# Side-chain replacements in a minibinder against a deaminase domain protein

The target was cytidine and deoxycytidylate deaminase domain containing protein.

Target sequence: MCQQHISAFVYDKRGRLLSSGQNSYIKTHPLQARIAAEVGEPHKVFLHAEVAALVKCDWDKAHRILVTRYNKQGKPLLAKPCKVCHQIIGMTNIKIVEHT

Starting binder sequence: SEEEEEERRFNEGLEAILLAFIPALKQSGLSTREMQDFFREFWERIEEILREGGLSYEEKLERLEALFRRFMRRVREAAARKRRAAQ

Computed backbone of the complex, before any changes:
């Protein structure tokens, strides 16, 4: 079973690519011992491709964002609504949000 | 399990912080460039906290809450300066 690849692409009004981003996981480790930081199970915080793309582009020029998914697997965490992404989009001039 | 619950609470806390910060930026009266600069800096500091080793979820959330309070103060001050300059 493959990890789902999610990418986001932000374009200006003329269709030029302004930025792109991919989903990522940041490993987090609970610190249970005050001296040693080694713990048996890594934990991950899922970072959205949309935010990765949006933080890198000029929000005044951004017009359209395309979110693509490769090898969709129906994972529950990836199906959650991206309320944060929606709110960030509201700070930009993006008028078109597309998903594949 | 306790670890899964801690992770859930952490993710909910991070989301709540972002959902409080973003509307405050949108309502601040700052320009798009100013809002973007604040959000980019805030996001960079969030990523630093997330990647920091040796911190529990609880410690990371405390750091995020402190960061949020500092950034909210900075945004309010910038907005106030902008309003005074416009008078």
């Amino acid at each position: 079973m493959c990890q789902q690849h999610i990418s986001a692409f932000v374009y200006d009004k003329r269709g030029r690519l302004l930025s792109s981003g991919q989903n990522s996981y940041i490993k987090t480790h609970p610190l249970q011992a005050r001296i040693a930081a080694e713990v048996g199970e890594p934990h991950k915080v899922f970072l959205h491709a949309e935010v990765a793309a949006l933080v890198k582009c000029d929000w005044d020029k951004a017009h359209r964002i395309l979110v693509t998914r490769y090898n969709k697997q129906g994972k529950p965490l990836l199906a959650k609504p991206c309320k944060v992404c929606h709110q960030i989009i509201g700070m930009t001039n993006i008028k078109i949000v597309e998903h594949t | 399990s306790e670890e899964e619950e801690e992770e859930r609470r952490f993710n909910e806390g991070l989301e709540a912080i972002l959902l409080a910060f973003i509307p405050a930026l949108k309502q601040s009266g700052l320009s798009t460039r100013e809002m973007q600069d604040f959000f980019r800096e805030f996001w960079e500091r969030i990523e630093e906290i997330l990647r920091e080793g040796g911190l529990s979820y609880e410690e990371k959330l405390e750091r995020l809450e402190a960061l949020f309070r500092r950034f909210m103060r900075r945004v309010r001050e910038a907005a106030a300066r902008k309003r005074r300059a416009a008078q």

All structures here were computed, and all binding outcomes were predictions from those modelled complexes, not measurements.

## Candidate 1: L18M, L25A

Binding-wise, the L18M, L25A variant was predicted to be impaired relative to the start. In binder helix 1, methionine kept L18's contact with target V84, but A25 hardly reached target M91, where leucine had rested. The shorter side chain probably gave up useful hydrophobic burial, although contacts elsewhere also changed. The start remained the running best.

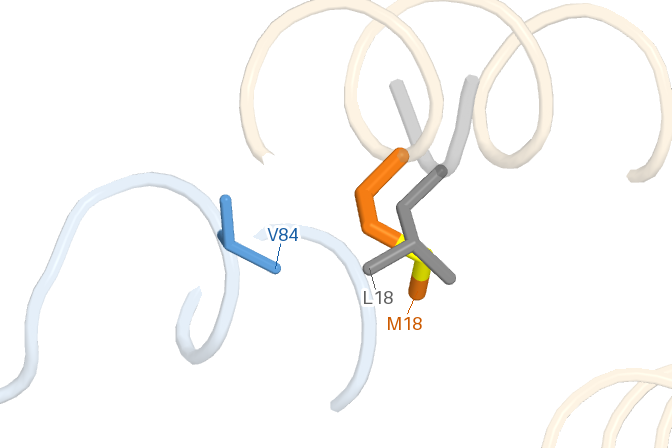
L18M beside target V84, with the old side chain gray, the new one orange and the target residue blue. Each close-up shows one of several predicted models, with close polar atoms joined by dashes; some don't hold up in repeat predictions, and the text doesn't count them.

## Candidate 2: P23A, T32I

The binder was altered by P23A and T32I, and its predicted grip tightened. In helix 2, I32 gave up threonine's hydrogen bond to target D60 but still lay against target W59 and D60. A23 made no steady contact, yet nearby binder L19 and K26 gained interactions with target Q87. Removing proline may have regularized helix 1, or isoleucine may have suited the tryptophan ring better. This candidate became the running best.

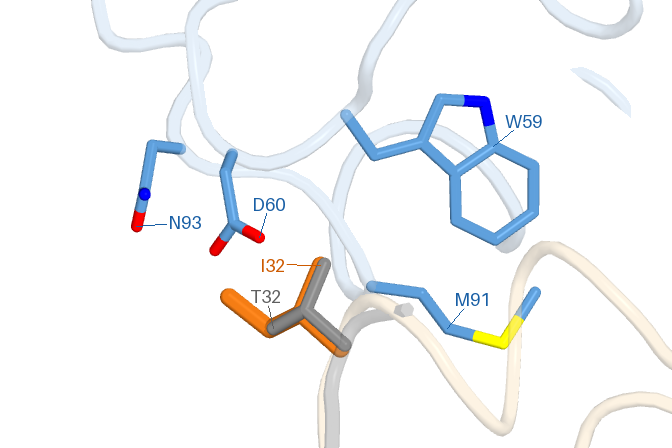
T32I with target W59, D60, M91 and N93.

## Candidate 3: N11D, R51N, Y57W, R84A

Checked N11D, R51N, Y57W and R84A in silico; the set looked like a downgrade and was dropped. The shorter N51 lost arginine's contact with target I26, and W57 in helix 3 lost tyrosine's with target H43. These losses seemed the likelier causes, since binder N11 had only grazed target V45 and binder R84 lay outside the interface.

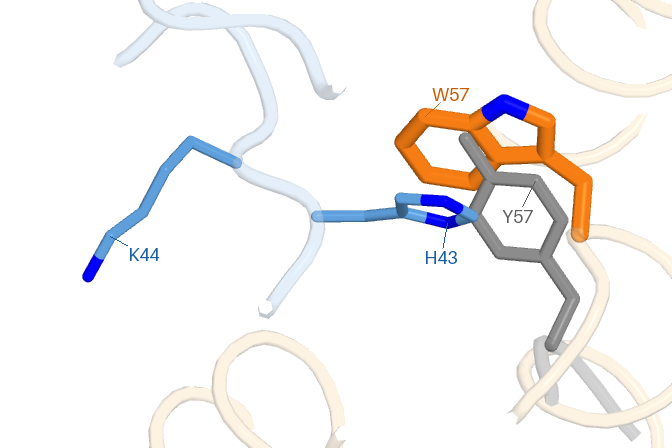
Y57W with target H43 and K44.

## Candidate 4: L50W, G54V

Our model estimated that L50W with G54V diminished binding, so neither was kept. W50 in helix 2 still covered target I26 and V45, but V54 lost the backbone hydrogen bond between the binder's loop and target H29. Glycine allows backbone angles that valine resists, which may explain that loss, though the tryptophan's bulk could also have mattered.

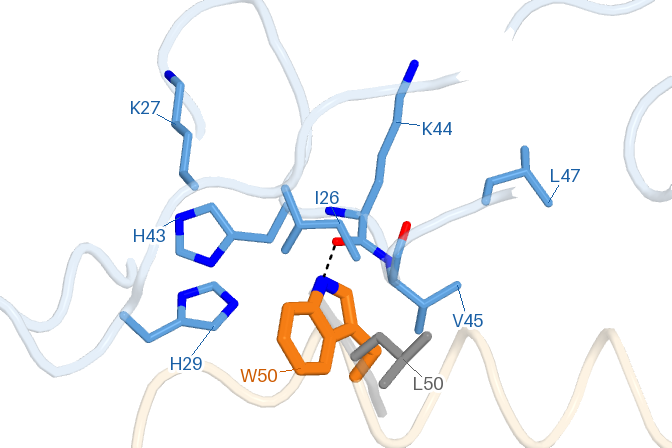
L50W amid target residues including I26, H29, V45 and L47.

## Candidate 5: I22A, F39K, E47R, L50A

Binding-wise, the I22A, F39K, E47R, L50A variant was predicted to be severely impaired, and was discarded. It could not be placed reliably, so its contacts were unknown. Previously, binder I22 had met target Q87, I88 and M91; binder F39, target V55, W59 and I88; and binder L50, target I26 and V45. Trimming nonpolar side chains while introducing a charge plausibly dismantled the hydrophobic interface.

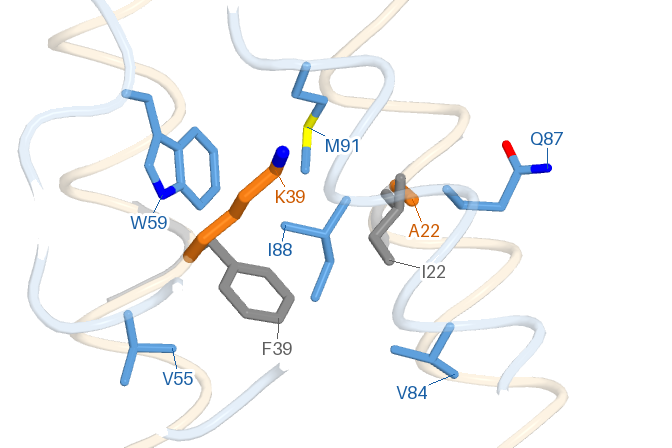
I22A and F39K laid onto the earlier design's pose, near target V55, W59, I88 and M91.

## Candidate 6: L19K, L25Q

Helix 1 was altered by L19K and L25Q, and the modelled grip loosened greatly. Binder L19 had touched target K83, V84 and Q87, whereas lysine retained only V84. Q25 scarcely reached target M91, its leucine's former partner. Lost nonpolar surface and repulsion from target K83 were both plausible causes. The running best stood.

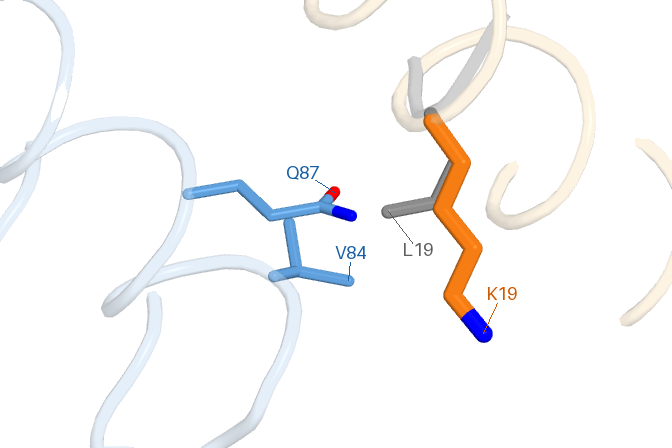
L19K with target V84 and Q87, the old binder laid onto the new pose.

## Candidate 7: R33V, Q36L, R40L, E52Y

Checked R33V, Q36L, R40L and E52Y in silico; this looked like a major downgrade, with no dependable binding geometry, and was set aside. From helix 2, Q36 had hydrogen-bonded to the backbone of target C57 and W59, and binder R40 to that of target V55. Leucine side chains cannot make such bonds, which probably mattered more than changing the peripheral binder residues R33 and E52.

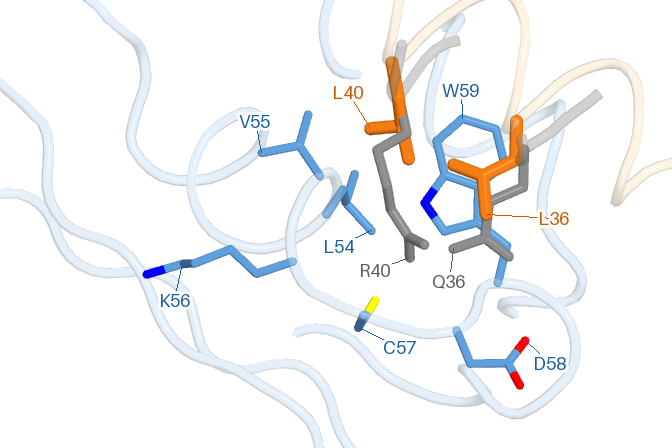
Q36L and R40L along target L54 through W59.

## Candidate 8: E7Q, L19T, M35S, R51N

Our model estimated that E7Q, L19T, M35S and R51N together sharply diminished binding. The smaller T19 only skimmed target V84 and Q87, and binder S35 lost methionine's contact with target M91. Binder Q7 gained a hydrogen bond to the target K44 backbone and N51 still met target I26, but this apparently could not offset the lost hydrophobic packing. None was retained.

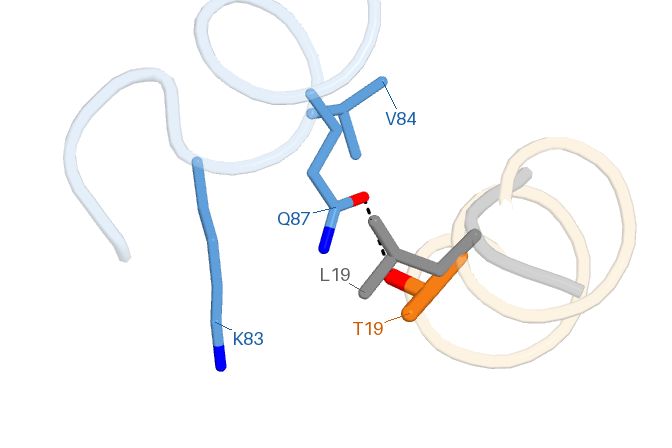
L19T with target K83, V84 and Q87.

## Candidate 9: L18Q, L55I

Binding-wise, the L18Q, L55I variant was computed to be much weaker, and was dropped. Q18 still lay against target V84, while I55 lost the loop's faint contacts with target H29, P30 and H43. Binder K60 also lost its hydrogen bonds to target T28 and H43. Holding a polar amide against valine may have carried a desolvation cost.

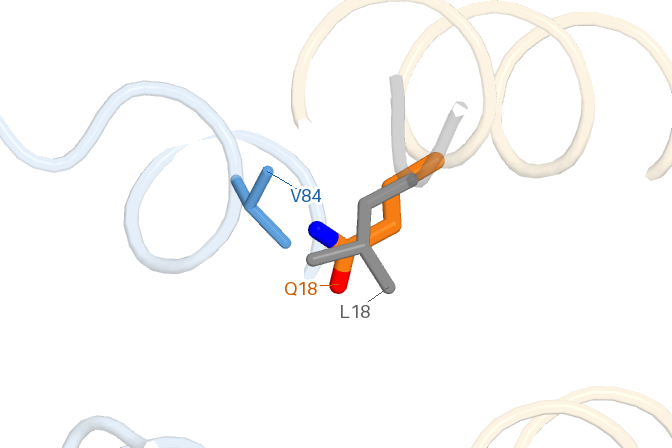
L18Q beside target V84.

## Candidate 10: L14R, A20S, E47M, E65R

The binder was altered by L14R, A20S, E47M and E65R, and its predicted hold strengthened. In helix 1, L14 had merely brushed target V45, whereas arginine hydrogen-bonded to the target F46 backbone. In helix 2, M47 settled against target L47, a nonpolar partner that glutamate had hardly engaged. Binder R40 also gained a bond to the target C57 backbone. Binder S20 and R65 made no steady contact, so R14 and M47 seemed the likelier contributors, though neither was tested alone. All four passed into the new running best.

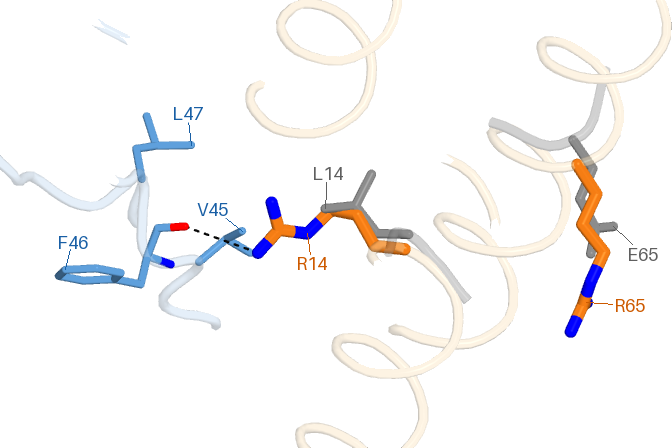
L14R and E65R, with target V45, F46 and L47.

## Candidate 11: F10L, F39V, S56D, Y57L

Checked F10L, F39V, S56D and Y57L in silico; the combination looked like a steep downgrade. Binder F39 had spanned target V55, W59, I88 and M91, but valine reached only W59, probably leaving that hydrophobic patch underfilled. Binder L57 also lost tyrosine's contact with target H43, while binder L10 preserved the contact with target V45. The running best was unchanged.

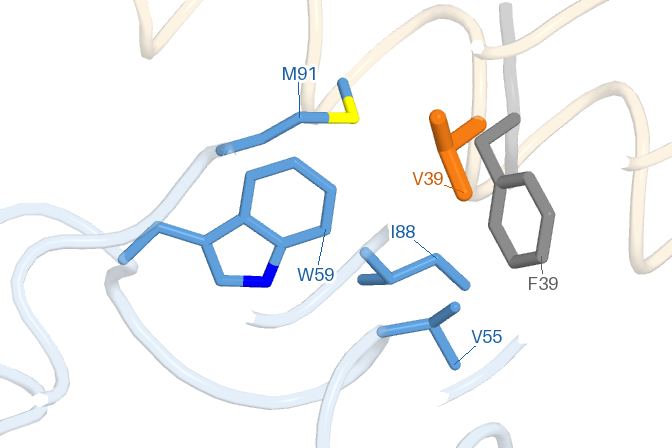
F39V with target V55, W59, I88 and M91.

## Candidate 12: R14V, R33Y, L50F, L55H

Our model estimated that R14V, R33Y, L50F and L55H reduced binding, and they were not adopted. Binder V14 lost the bond to the target F46 backbone. Binder Y33 gained a hydrogen bond to target D60, F50 kept leucine's partners, and H55 stayed marginal. Losing arginine's bond, along with binder I22's contact with target I88, may have outweighed the gains.

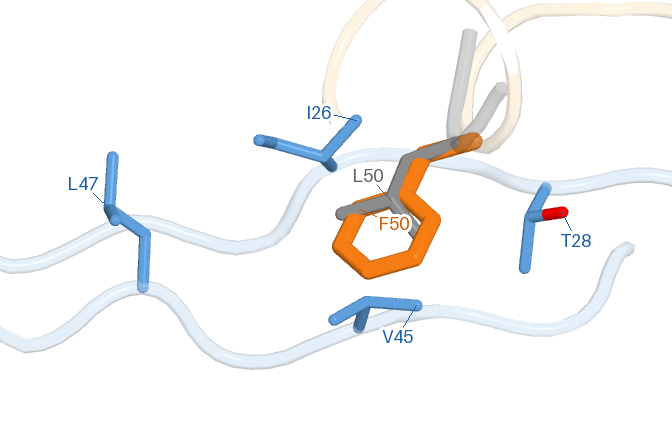
L50F with target I26, T28, V45 and L47.

## Candidate 13: E15Q, I32F, Q36R, R40H

Binding-wise, the E15Q, I32F, Q36R, R40H variant was predicted to be heavily impaired, and went no further. Binder F32 additionally reached target M91 and T92. However, R36 lost glutamine's bond to the target W59 backbone, and H40 lost arginine's backbone bonds to target V55 and C57. The binder shifted, and its F10 and R14 lost their partners. Extra bulk at positions 32 and 36 may have displaced helix 2.

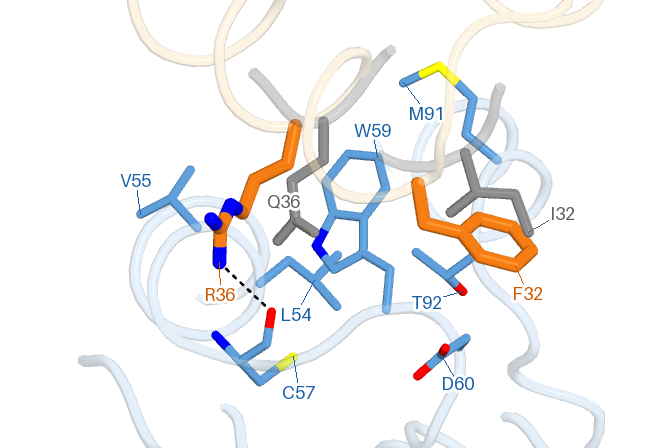
I32F and Q36R with target V55, C57, W59, D60, M91 and T92.

## Candidate 14: L50I, R51M, G54A, L55P

The end of helix 2 and the following loop were altered by L50I, R51M, G54A and L55P, and the computed grip loosened. I50 kept target V45 but lost target I26, which binder M51 still touched. Like valine earlier, A54 lost the backbone bond to target H29, again suggesting a need for glycine, though the adjacent proline could also have reshaped the loop. The running best stood.

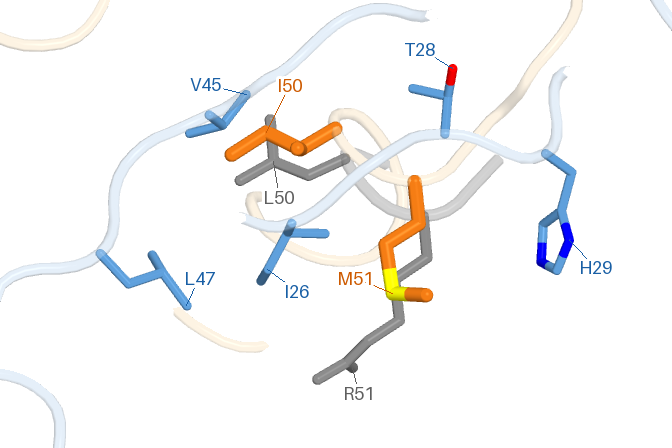
L50I and R51M with target I26, T28, H29, V45 and L47.

## Candidate 15: D37N, L50E

Checked D37N and L50E in silico; the pair looked like a wash and was not kept. Binder position 37 stayed off the interface. E50 exchanged nonpolar contact with target I26 and V45 for a hydrogen bond to target H48, and the pose moved. Binder R14, F39 and W43 gained contacts with target L47, V51 and H48, respectively, perhaps balancing interactions lost by binder F10, R14 and R40.

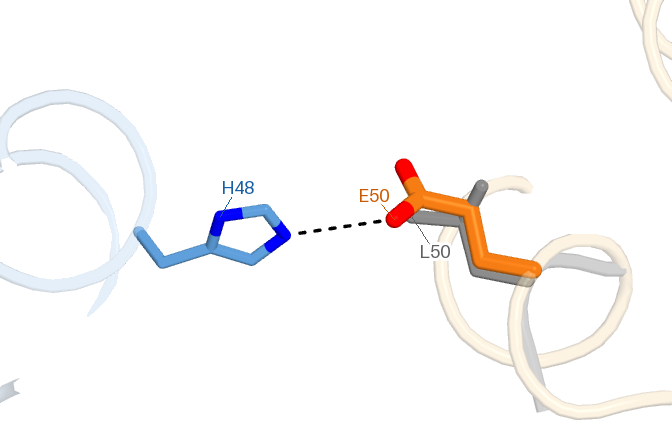
L50E with target H48, the old binder laid onto the new pose.

## Candidate 16: K26T, W43V, R51V, Y57S

Our model estimated that K26T, W43V, R51V and Y57S greatly diminished binding, and it found no trustworthy placement. Binder W43 had covered target L47, V51 and V55, while binder K26 had hydrogen-bonded to target Q87 and leaned on target G90 and M91. Each replacement shortened an interface side chain, so lost reach was a likely cause, with no single position isolated. All were discarded.

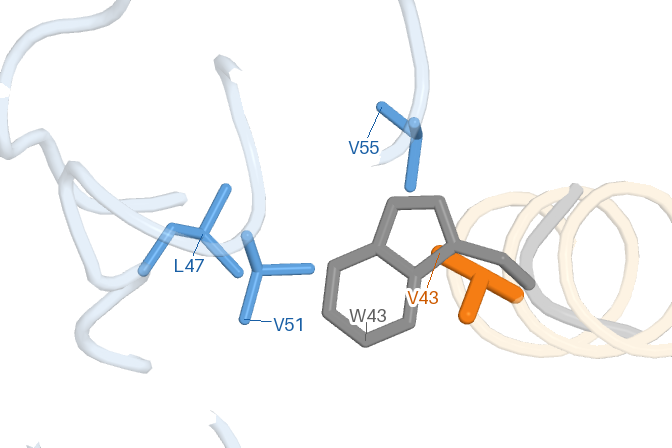
W43V laid onto the earlier design's pose, with target L47, V51 and V55.

## Candidate 17: L50E, E52N

Binding-wise, the L50E, E52N variant was predicted to be essentially unchanged, leaving the running best in place. In the loop, N52 lost a glancing contact with target T28. Binder E50 again bonded to target H48 in a shifted pose, with the same gains and losses elsewhere as candidate 15. The repetition pointed to L50E as the source of that rearrangement.

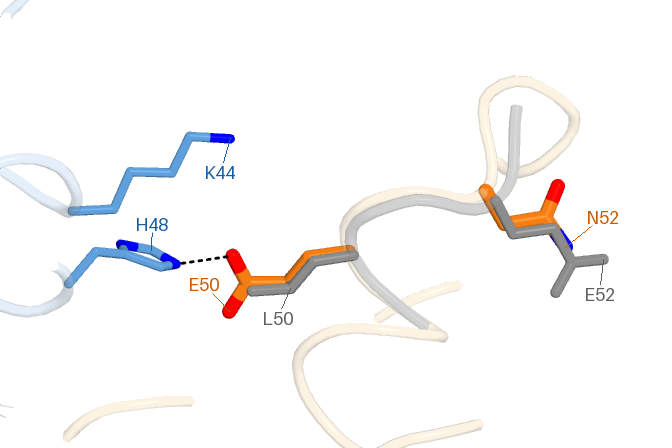
L50E and E52N with target K44 and H48, the old binder laid onto the new pose.

## Candidate 18: D37N, M47E, G53E, K60M

The binder was altered by D37N, M47E, G53E and K60M, and its predicted grip slackened. Returning position 47 to glutamate largely removed the contact with target L47, and M60 in helix 3 could not supply lysine's hydrogen bonds to target T28 and H43. Gains elsewhere, including a salt bridge from binder R33 to target D58, apparently did not compensate. None was carried forward.

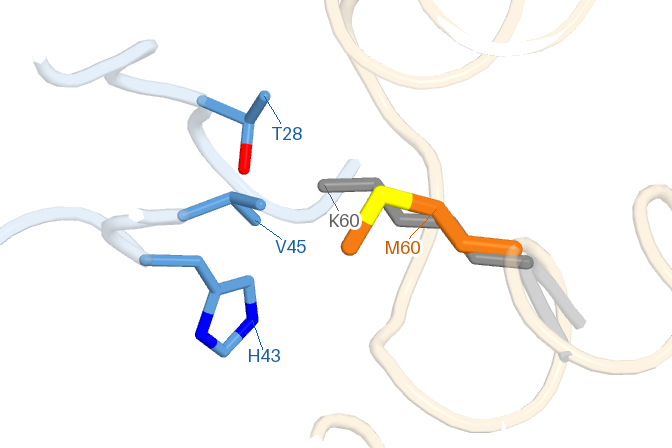
K60M with target T28, H43 and V45.

## The resulting design

The overall best was candidate 10, carrying L14R, A20S, P23A, T32I, E47M and E65R. It was predicted to bind far better than the start, with a confidently modelled interface.

Final binder sequence: SEEEEEERRFNEGREAILLSFIAALKQSGLSIREMQDFFREFWERIMEILREGGLSYEEKLERLRALFRRFMRRVREAAARKRRAAQ

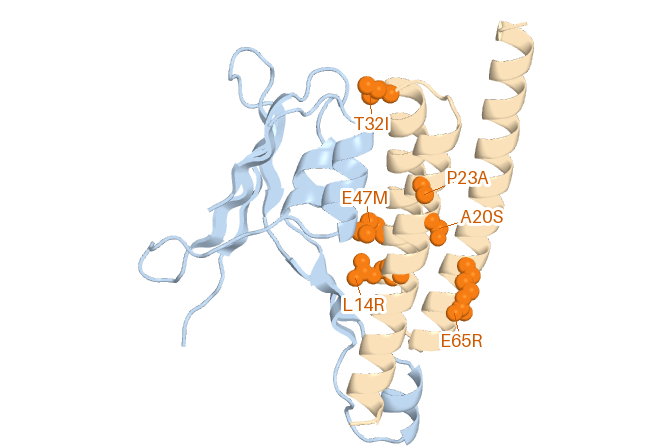
The whole final complex, with the target pale blue, the binder pale orange and side chains differing from the start as orange spheres.

## What this target wanted from a binder

Because replacements came in groups, these preferences remained inferences. The predictions favored substantial nonpolar side chains at binder L18, L19, I22, L25 and M35, facing the target helix from K83 to M91. They favored large aromatics at binder F39 and W43, over target L47, V51, V55, W59 and I88. Binder I32 and M47 flanked these aromatics, and each arrived with a predicted improvement, as did removing the helix 1 proline.

Around that core, the predictions favored long hydrogen-bond donors: binder R14, Q36 and R40 for the target backbone, K26 for target Q87, and K60 for target T28 and H43. Glycine at binder position 54 and tyrosine at 57 suited target H29 and H43, respectively. Binder position 50 accommodated leucine or, in a shifted pose, glutamate.

The predictions disfavored shrinking the core side chains or making them polar, removing the donors to the target backbone, and replacing the loop glycine at 54. Extra contacts at the rim did not rescue candidates that gave up these features.